Substitutions in a nanobody designed against an AMP-binding enzyme C-terminal domain

The target was an AMP-binding enzyme C-terminal domain-containing protein from Actinomycetota: MAIVDRKKELYIVNGFNVSPAEVEALLLLEGSLAQAAVVGVPDPVSGEAGVAYVVPRPGTRADPEALRAWARANMSGYKVPRRMIVVDALPTNVNGKIDKLALRERLAHEG

The starting nanobody, numbered sequentially along its chain, was the first template: QVQLQESGGGLVQAGGSLRLSCAASGNDFSKDIFGWYRQAPGKEREFVAAISSKGTTGYADSVKGRFTISRDNAKNTVYLQMNSLKPEDTAVYYCASAKPGYWGQGTQVTVSS

Predicted complex (target, then binder):
């Protein structure tokens, strides 16, 4: 069965597998973020593209362009999220875990 | 050019511990980001943990609370302390630099039930 839930483990950018968990962990290494959540979304050129929702540490500001520049310097290019979206908080499900379905719904409603 | 050599793998019973080491040479170790990855037979290589040049760490959910990544810049070495090991942790473990993506040859970890 080829219908494996790849949304939980991987998305594909130009044929390369990308792990959201890896990208999230790498982004946190920059130091200004309290949280990061990465989702893959459809993209007509690359197949899928990464979108990162990031929460700044208390008392800091996150600059999406600076974060993307840091990511380009610190990870392989295909892993760098296409978009960086700064938010105050990430949605959580009933178990207190980040609700990536809610994040994907936000992106779908943006048009 | 960088070379990475993993060591410390072996056979351990479930619930046990192992410490992996990754010796790096031929690079500017103190400024590099390093990670540990693993690959079980028939599966894709998966992320385990990463550590920044300043010692900030990140972990995959499956190992959080059980594994600890660390580094010793004086010895150009990265470590992975693995506690509370489970059969699901059985894999070849690889050390890697995050960019430009150099990899070691790997060390086998086998966790028996």
């Amino acid at each position: 069965m080829a219908i494996v839930d790849r949304k939980k483990e991987l998305y594909i950018v130009n044929g390369f597998n990308v792990s959201p968990a890896e990208v999230e962990a790498l982004l946190l290494l920059e130091g200004s973020l309290a949280q990061a959540a990465v989702v893959g979304v459809p993209d007509p050129v690359s197949g899928e593209a990464g979108v990162a929702y990031v929460v700044p540490r208390p008392g800091t500001r996150a600059d999406p362009e600076a974060l993307r520049a840091w990511a380009r310097a610190n990870m392989s290019g295909y892993k760098v999220p296409r978009r960086m979206i700064v938010v105050d908080a990430l949605p959580t499900n009933v178990n207190g875990k980040i609700d990536k379905l809610a994040l994907r719904e936000r992106l779908a409603h943006e048009g | 050019q960088v070379q990475l050599q993993e060591s410390g793998g072996g056979l351990v019973q479930a619930g046990g511990s192992l410490r992996l080491s990754c010796a790096a040479s031929g690079n500017d170790f103190s400024k590099d980001i390093f990670g540990w990855y693993r690959q079980a037979p028939g599966k894709e290589r998966e992320f385990v943990a990463a550590i920044s040049s300043k010692g900030t760490t990140g972990y995959a959910d499956s190992v959080k609370g059980r594994f600890t990544i660390s580094r010793d810049n004086a010895k150009n070495t990265v470590y992975l302390q693995m506690n509370s090991l489970k059969p699901e942790d059985t894999a070849v473990y690889y050390c890697a630099s995050a960019k430009p993506g150099y990899w070691g040859q790997g060390t086998q970890v086998t966790v028996s039930s």

All structures and outcomes described here are computational predictions of the interface, not laboratory measurements.

(1) Combining Thr56→Arg in CDR2 with Ala98→Phe in CDR3 left predicted binding about the same. Thr56 had rested against the target's Leu29, and the longer arginine extended this contact to Glu30 and Gly31. Phe98 lay against target Leu26, whereas alanine had only grazed Asn74, Met75 and Ser76. The added contact brought no net benefit, and the template was kept.

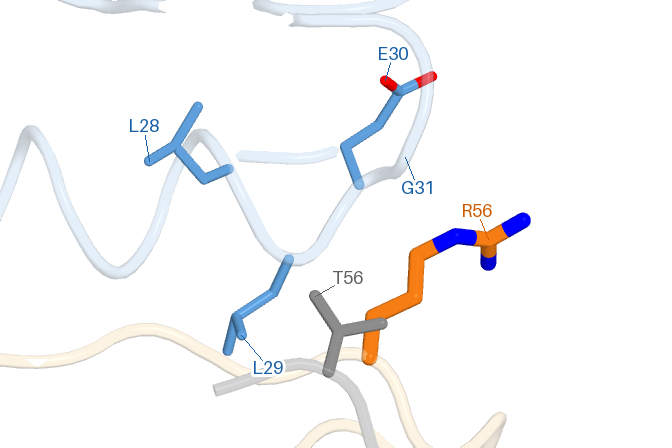
Thr56→Arg near target Leu29, Glu30 and Gly31, with the old side chain in gray, the new one in orange and target residues in blue. These views use one predicted model apiece and draw its polar contacts as dashes; the discussion ignores those that don't recur across predictions.

(2) The predicted effect of Thr56→Ser with Lys99→Ile in CDR3 was strongly negative, and no reliable binding pose emerged. Lys99 had donated a hydrogen bond to the backbone of target Arg72 and lain against Asn74. An isoleucine side chain cannot make that bond, while serine lacks the methyl group that threonine could offer target Leu29. Either loss may have contributed.

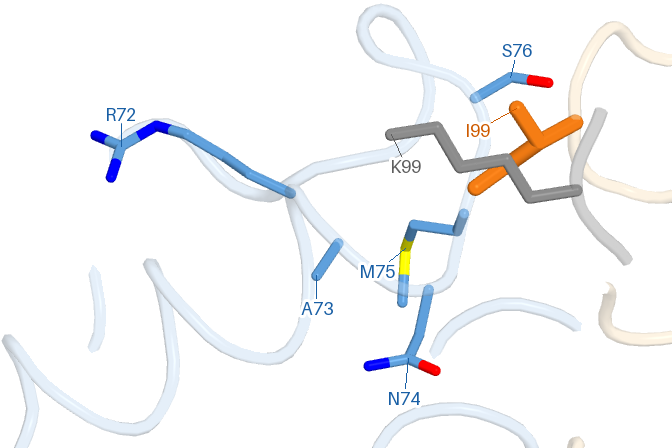
Lys99→Ile beside target Arg72, Asn74 and Met75.

(3) Ala50→Phe in CDR2 was predicted to impair binding severely. The alanine had sat at the edge of contact with target Leu26 and Leu29, and the variant could not be placed with confidence. Although leucines usually suit an aromatic partner, there was probably too little room for a ring.

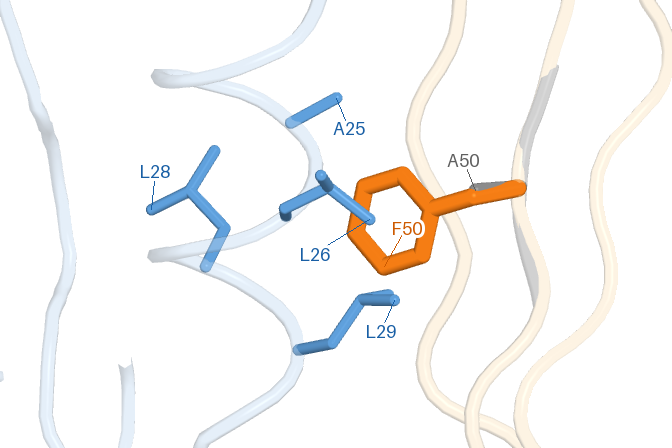
Ala50→Phe laid onto the template's pose, near target Ala25, Leu26 and Leu29.

(4) Pairing Ala50→Trp with Ile51→Leu in CDR2 gave a large predicted loss, with no dependable pose. Both original residues had lightly touched target Leu29, and Ala50 also Leu26. Crowding by tryptophan would agree with design 3, although the effect of Leu51 could not be separated from it.

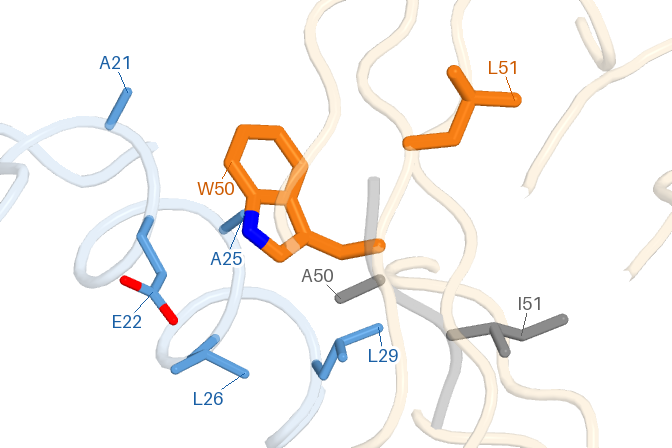
Ala50→Trp and Ile51→Leu, shown with target Glu22, Ala25, Leu26 and Leu29.

(5) Thr56→Arg alone was strongly favored by the calculation, and this design became the template. Where threonine had contacted only target Leu29, arginine lay along Leu29 and Gly31 and hydrogen-bonded to the Leu29 backbone. Its long aliphatic stem and terminal donor groups appeared well suited to the end of this target helix. By comparison, Phe98 seemed to have cancelled the benefit in design 1.

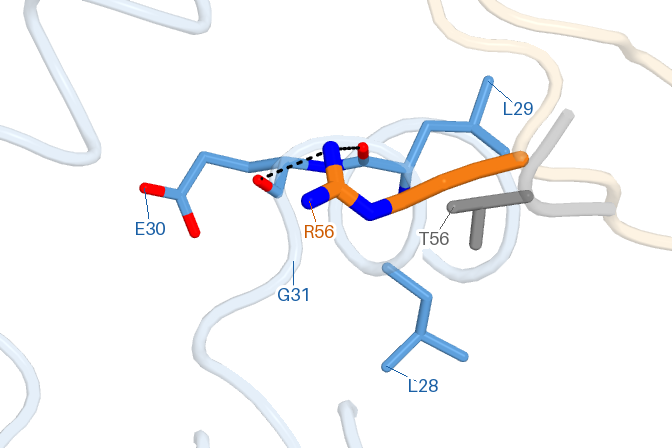
Thr56→Arg beside target Leu29, Glu30 and Gly31.

(6) Gly58→Asp in CDR2 was predicted to be very harmful. Glycine had made only glancing contact with target Ala25 and Leu29, and with aspartate the pose became uncertain. The short side chain may have held its carboxylate against this nonpolar patch, where it would shed water without finding a partner.

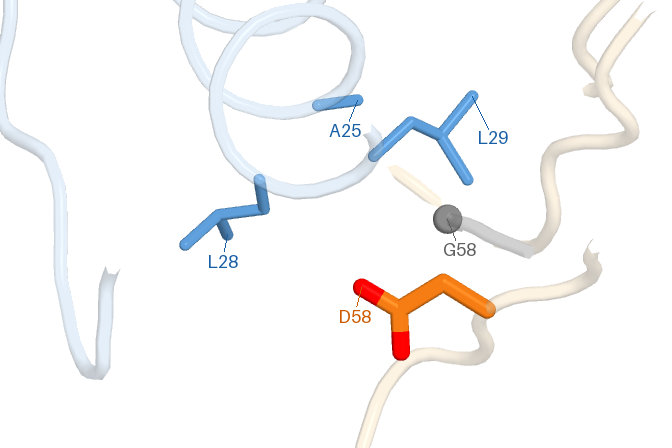
Gly58→Asp near target Ala25, Leu28 and Leu29.

(7) A large predicted loss followed Arg56→Ser. Serine still touched target Leu29, but the backbone hydrogen bond and the contact with Gly31 disappeared. A small polar residue apparently could not substitute for the reach of arginine.

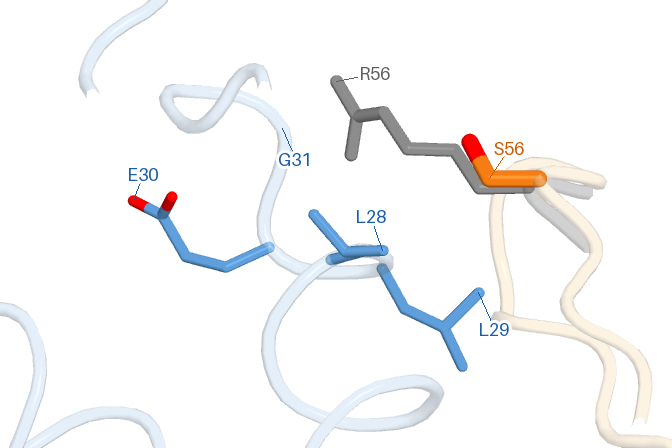
Arg56→Ser beside target Leu29, Glu30 and Gly31.

(8) Ile51→Val was predicted to be harmless but offered no gain, so it was not retained. Both residues were only marginally in contact with target Leu29, which suggested that the deleted methyl group contributed little to the interface.

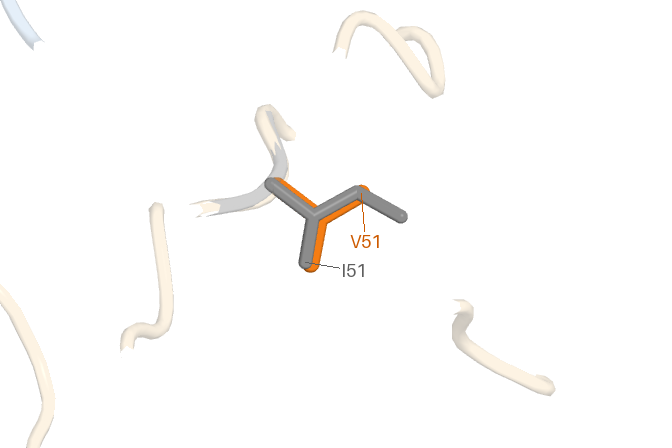
Ile51→Val, with no target residue near enough to be drawn.

(9) Together, Ile33→Ser in CDR1 and Gly101→Asp in CDR3 were strongly disfavored by the calculation. Ile33 had nestled against target Leu29, Trp70 and Asn74, whereas serine made only a hydrogen bond to Asn74. Asp101 bonded to target Ser76, where glycine had made no stable contact, and the binder's Lys99 exchanged its contact with target Asn74 for one with Ala73. The new hydrogen bonds probably failed to repay the lost hydrophobic packing, although neither substitution was tested alone.

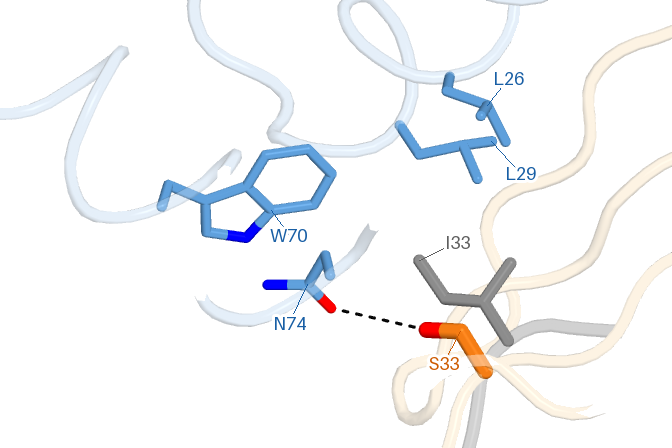
Ile33→Ser among target Leu26, Leu29, Trp70 and Asn74.

(10) Gly58→Glu was essentially neutral in the prediction and was not carried forward. Glutamate lay across target Ala25, Leu28 and Leu29, which glycine had at most brushed. Its tolerance showed that charge alone could not explain design 6. The additional methylene may have supplied a nonpolar contact while letting the carboxylate reach solvent.

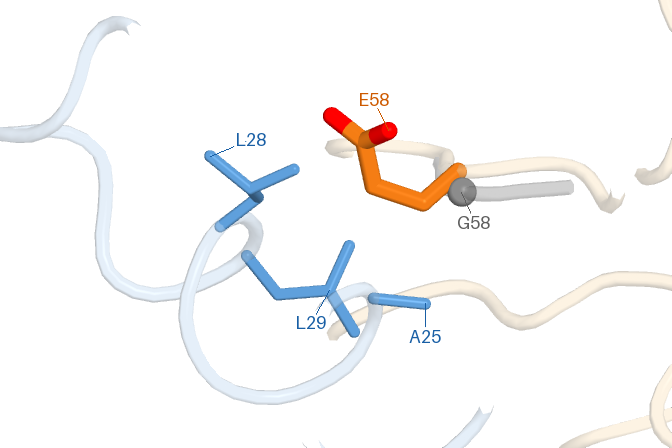
Gly58→Glu beside target Ala25, Leu28 and Leu29.

(11) With Ala50→Gly and Lys99→Gln, the predicted effect was sharply negative and no trustworthy pose was found. Glycine removed the methyl group near target Leu26 and Leu29 and may have loosened the backbone. Glutamine, shorter than lysine and uncharged, may have failed to preserve the bond to the target's Arg72 backbone and the contacts with Asn74 and Met75. Their separate effects remained unknown.

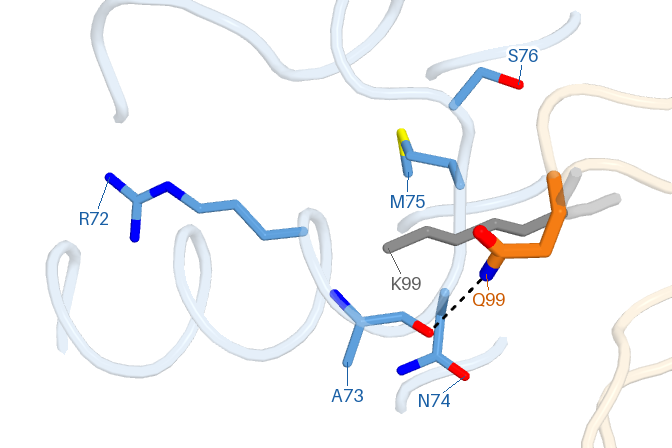
Lys99→Gln near target Arg72, Asn74 and Met75.

(12) Thr57→Leu in CDR2, combined with Lys99→Tyr, was predicted to impair binding greatly, leaving the complex without a well-defined pose. Thr57 had scarcely met target Leu29, whereas Lys99 had engaged Arg72, Asn74 and Met75. The lysine was thus the likelier source of the loss, since a rigid ring would poorly imitate a flexible chain ending in an amine. It was, however, never replaced in isolation.

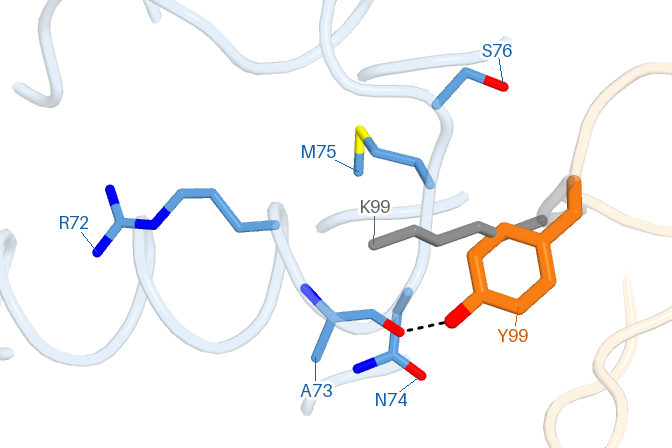
Lys99→Tyr near target Arg72, Asn74 and Met75.

(13) The calculation was largely indifferent to Thr57→Val, and the template stood. Valine has nearly the shape of threonine and kept the same faint contact with target Leu29, so the hydroxyl group appeared dispensable.

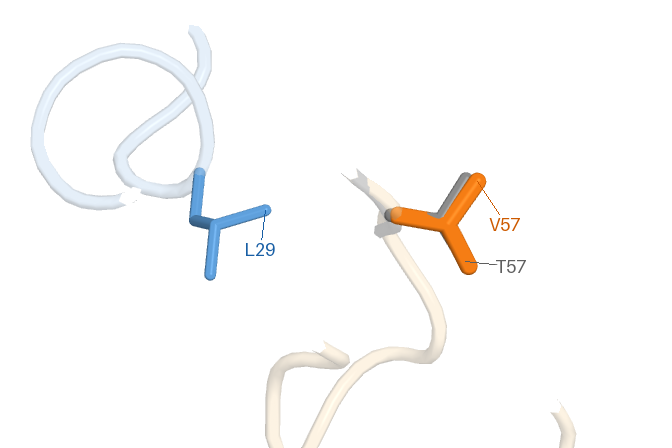
Thr57→Val near target Leu29.

(14) Ser52→Tyr in CDR2 produced a large predicted loss. Serine had fitted directly against target Leu29, and the tyrosine variant had no convincing pose. As at binder position 50, an aromatic ring probably demanded more space than the target helix allowed.

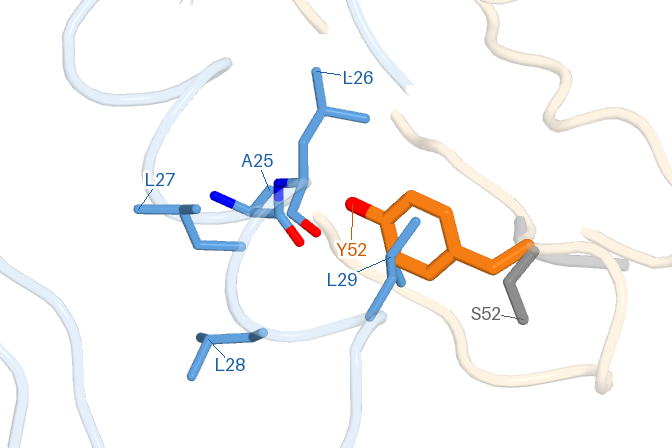
Ser52→Tyr laid onto the template's pose, beside target Ala25, Leu26 and Leu29.

(15) Arg56→Gly was predicted to be harmful. The hydrogen bond to target Leu29 and the contact with Gly31 were lost, leaving only a slight touch on Leu29, while the binder's Lys99 gained contact with target Ala73. This again pointed to the value of arginine, although the contacts did not explain why glycine cost less than serine.

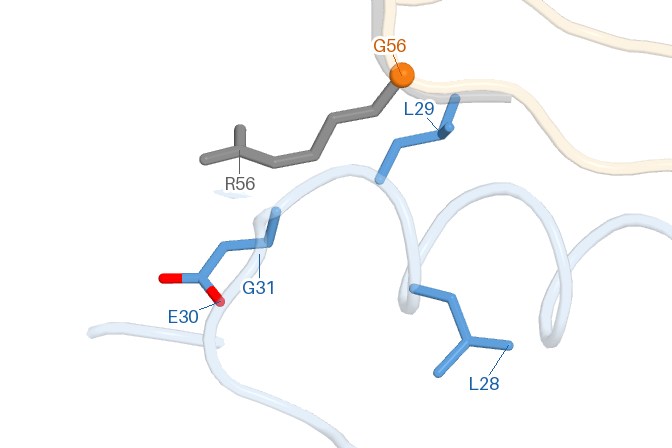
Arg56→Gly beside target Leu29, Glu30 and Gly31.

(16) Gly58→Ala together with Gly101→Asp was predicted to improve binding, and both passed into the template. Alanine turned a marginal contact with target Ala25 into direct packing. At position 101, previously without a steady partner, aspartate formed a hydrogen bond to target Ser76 and a salt bridge with Lys79. Each side chain matched the chemistry facing it, but the gain could be assigned only to the pair.

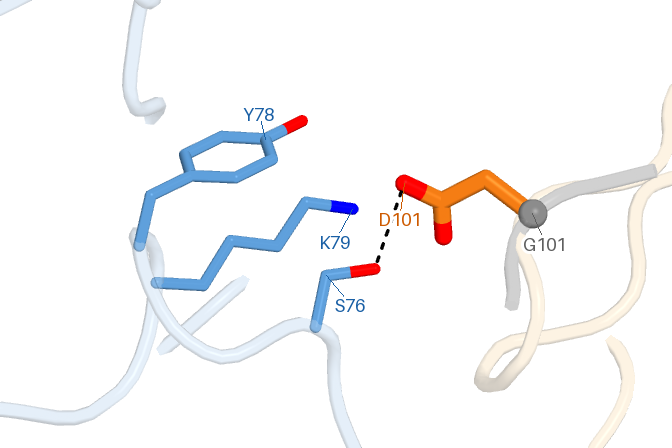
Gly101→Asp beside target Ser76, Tyr78 and Lys79.

(17) Ile33→Met had a negative predicted effect and was not kept. Methionine preserved the contacts with target Leu29, Trp70 and Asn74 and added Leu26, but the binder's Arg56 came close to the similarly charged Arg57 of the target. That repulsion, or the greater flexibility of methionine, may have outweighed the extra contact.

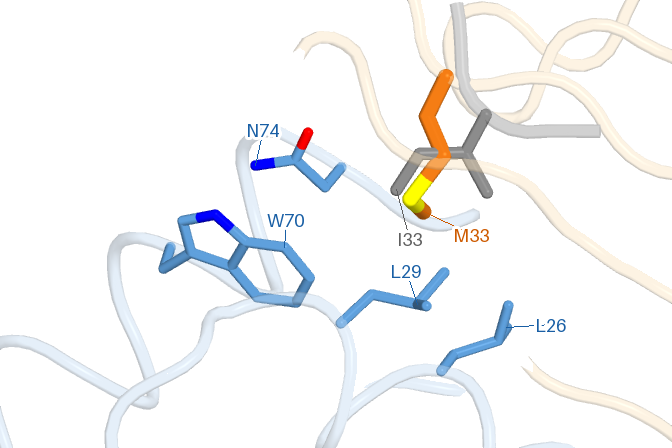
Ile33→Met among target Leu26, Leu29, Trp70 and Asn74.

(18) Gly55→Asp in CDR2 with Ala98→Ile gave no appreciable predicted change, and the template was retained. Position 55 made no lasting target contact with either residue. Ile98 settled against target Leu26 and Met75, which alanine had only skimmed, but the binder's Asp101 lost its salt bridge to target Lys79. These changes may have offset one another.

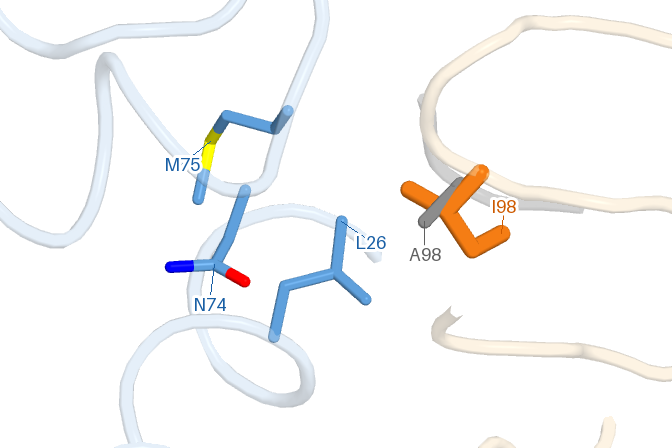
Ala98→Ile near target Leu26, Asn74 and Met75.

The best overall was design 16, carrying Thr56→Arg, Gly58→Ala and Gly101→Asp. Its interface was modelled with confidence, and its predicted binding was far better than that of the starting nanobody.

Its sequence was: QVQLQESGGGLVQAGGSLRLSCAASGNDFSKDIFGWYRQAPGKEREFVAAISSKGRTAYADSVKGRFTISRDNAKNTVYLQMNSLKPEDTAVYYCASAKPDYWGQGTQVTVSS

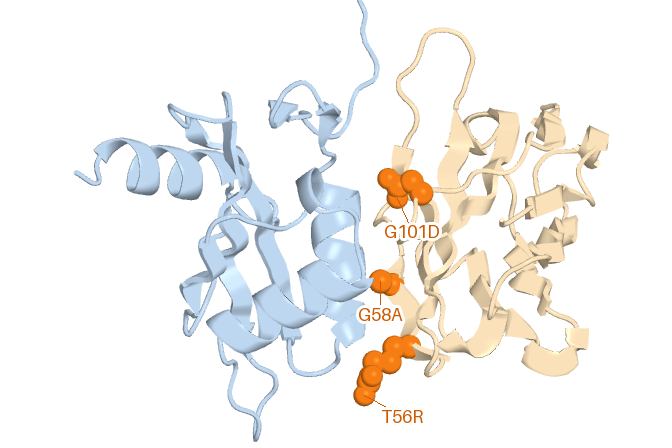
The final complex, with the target in pale blue, the binder in pale orange and the side chains that differ from the start as orange spheres.

The predictions favored a close fit around the target helix bearing Ala25, Leu26 and Leu29. The clearest preference was for a long hydrogen-bond donor, arginine, at binder position 56. In the final model it lay over target Leu29, Glu30 and Gly31, although the backbone bond of design 5 was not evident. Branched, hydrophobic Ile33 bridged target Leu29, Trp70 and Asn74, while the small Ala50, Ser52 and Ala58 sat close to the helix. In the framework, which was never varied, Tyr37 hydrogen-bonded to target Glu22 and Phe47 covered Glu22 and Ala25.

The more polar side of the site was met by CDR3, with the long, cationic Lys99 directed at the target's Arg72 backbone and the acidic Asp101 at Ser76 and Lys79. Support for both came from paired substitutions. The calculations argued against aromatic rings at binder positions 50 and 52, short residues at 56, aspartate at 58, and replacement of Ile33 or Lys99. Designs with a larger hydrophobic residue at position 98 added contact but brought no net predicted gain.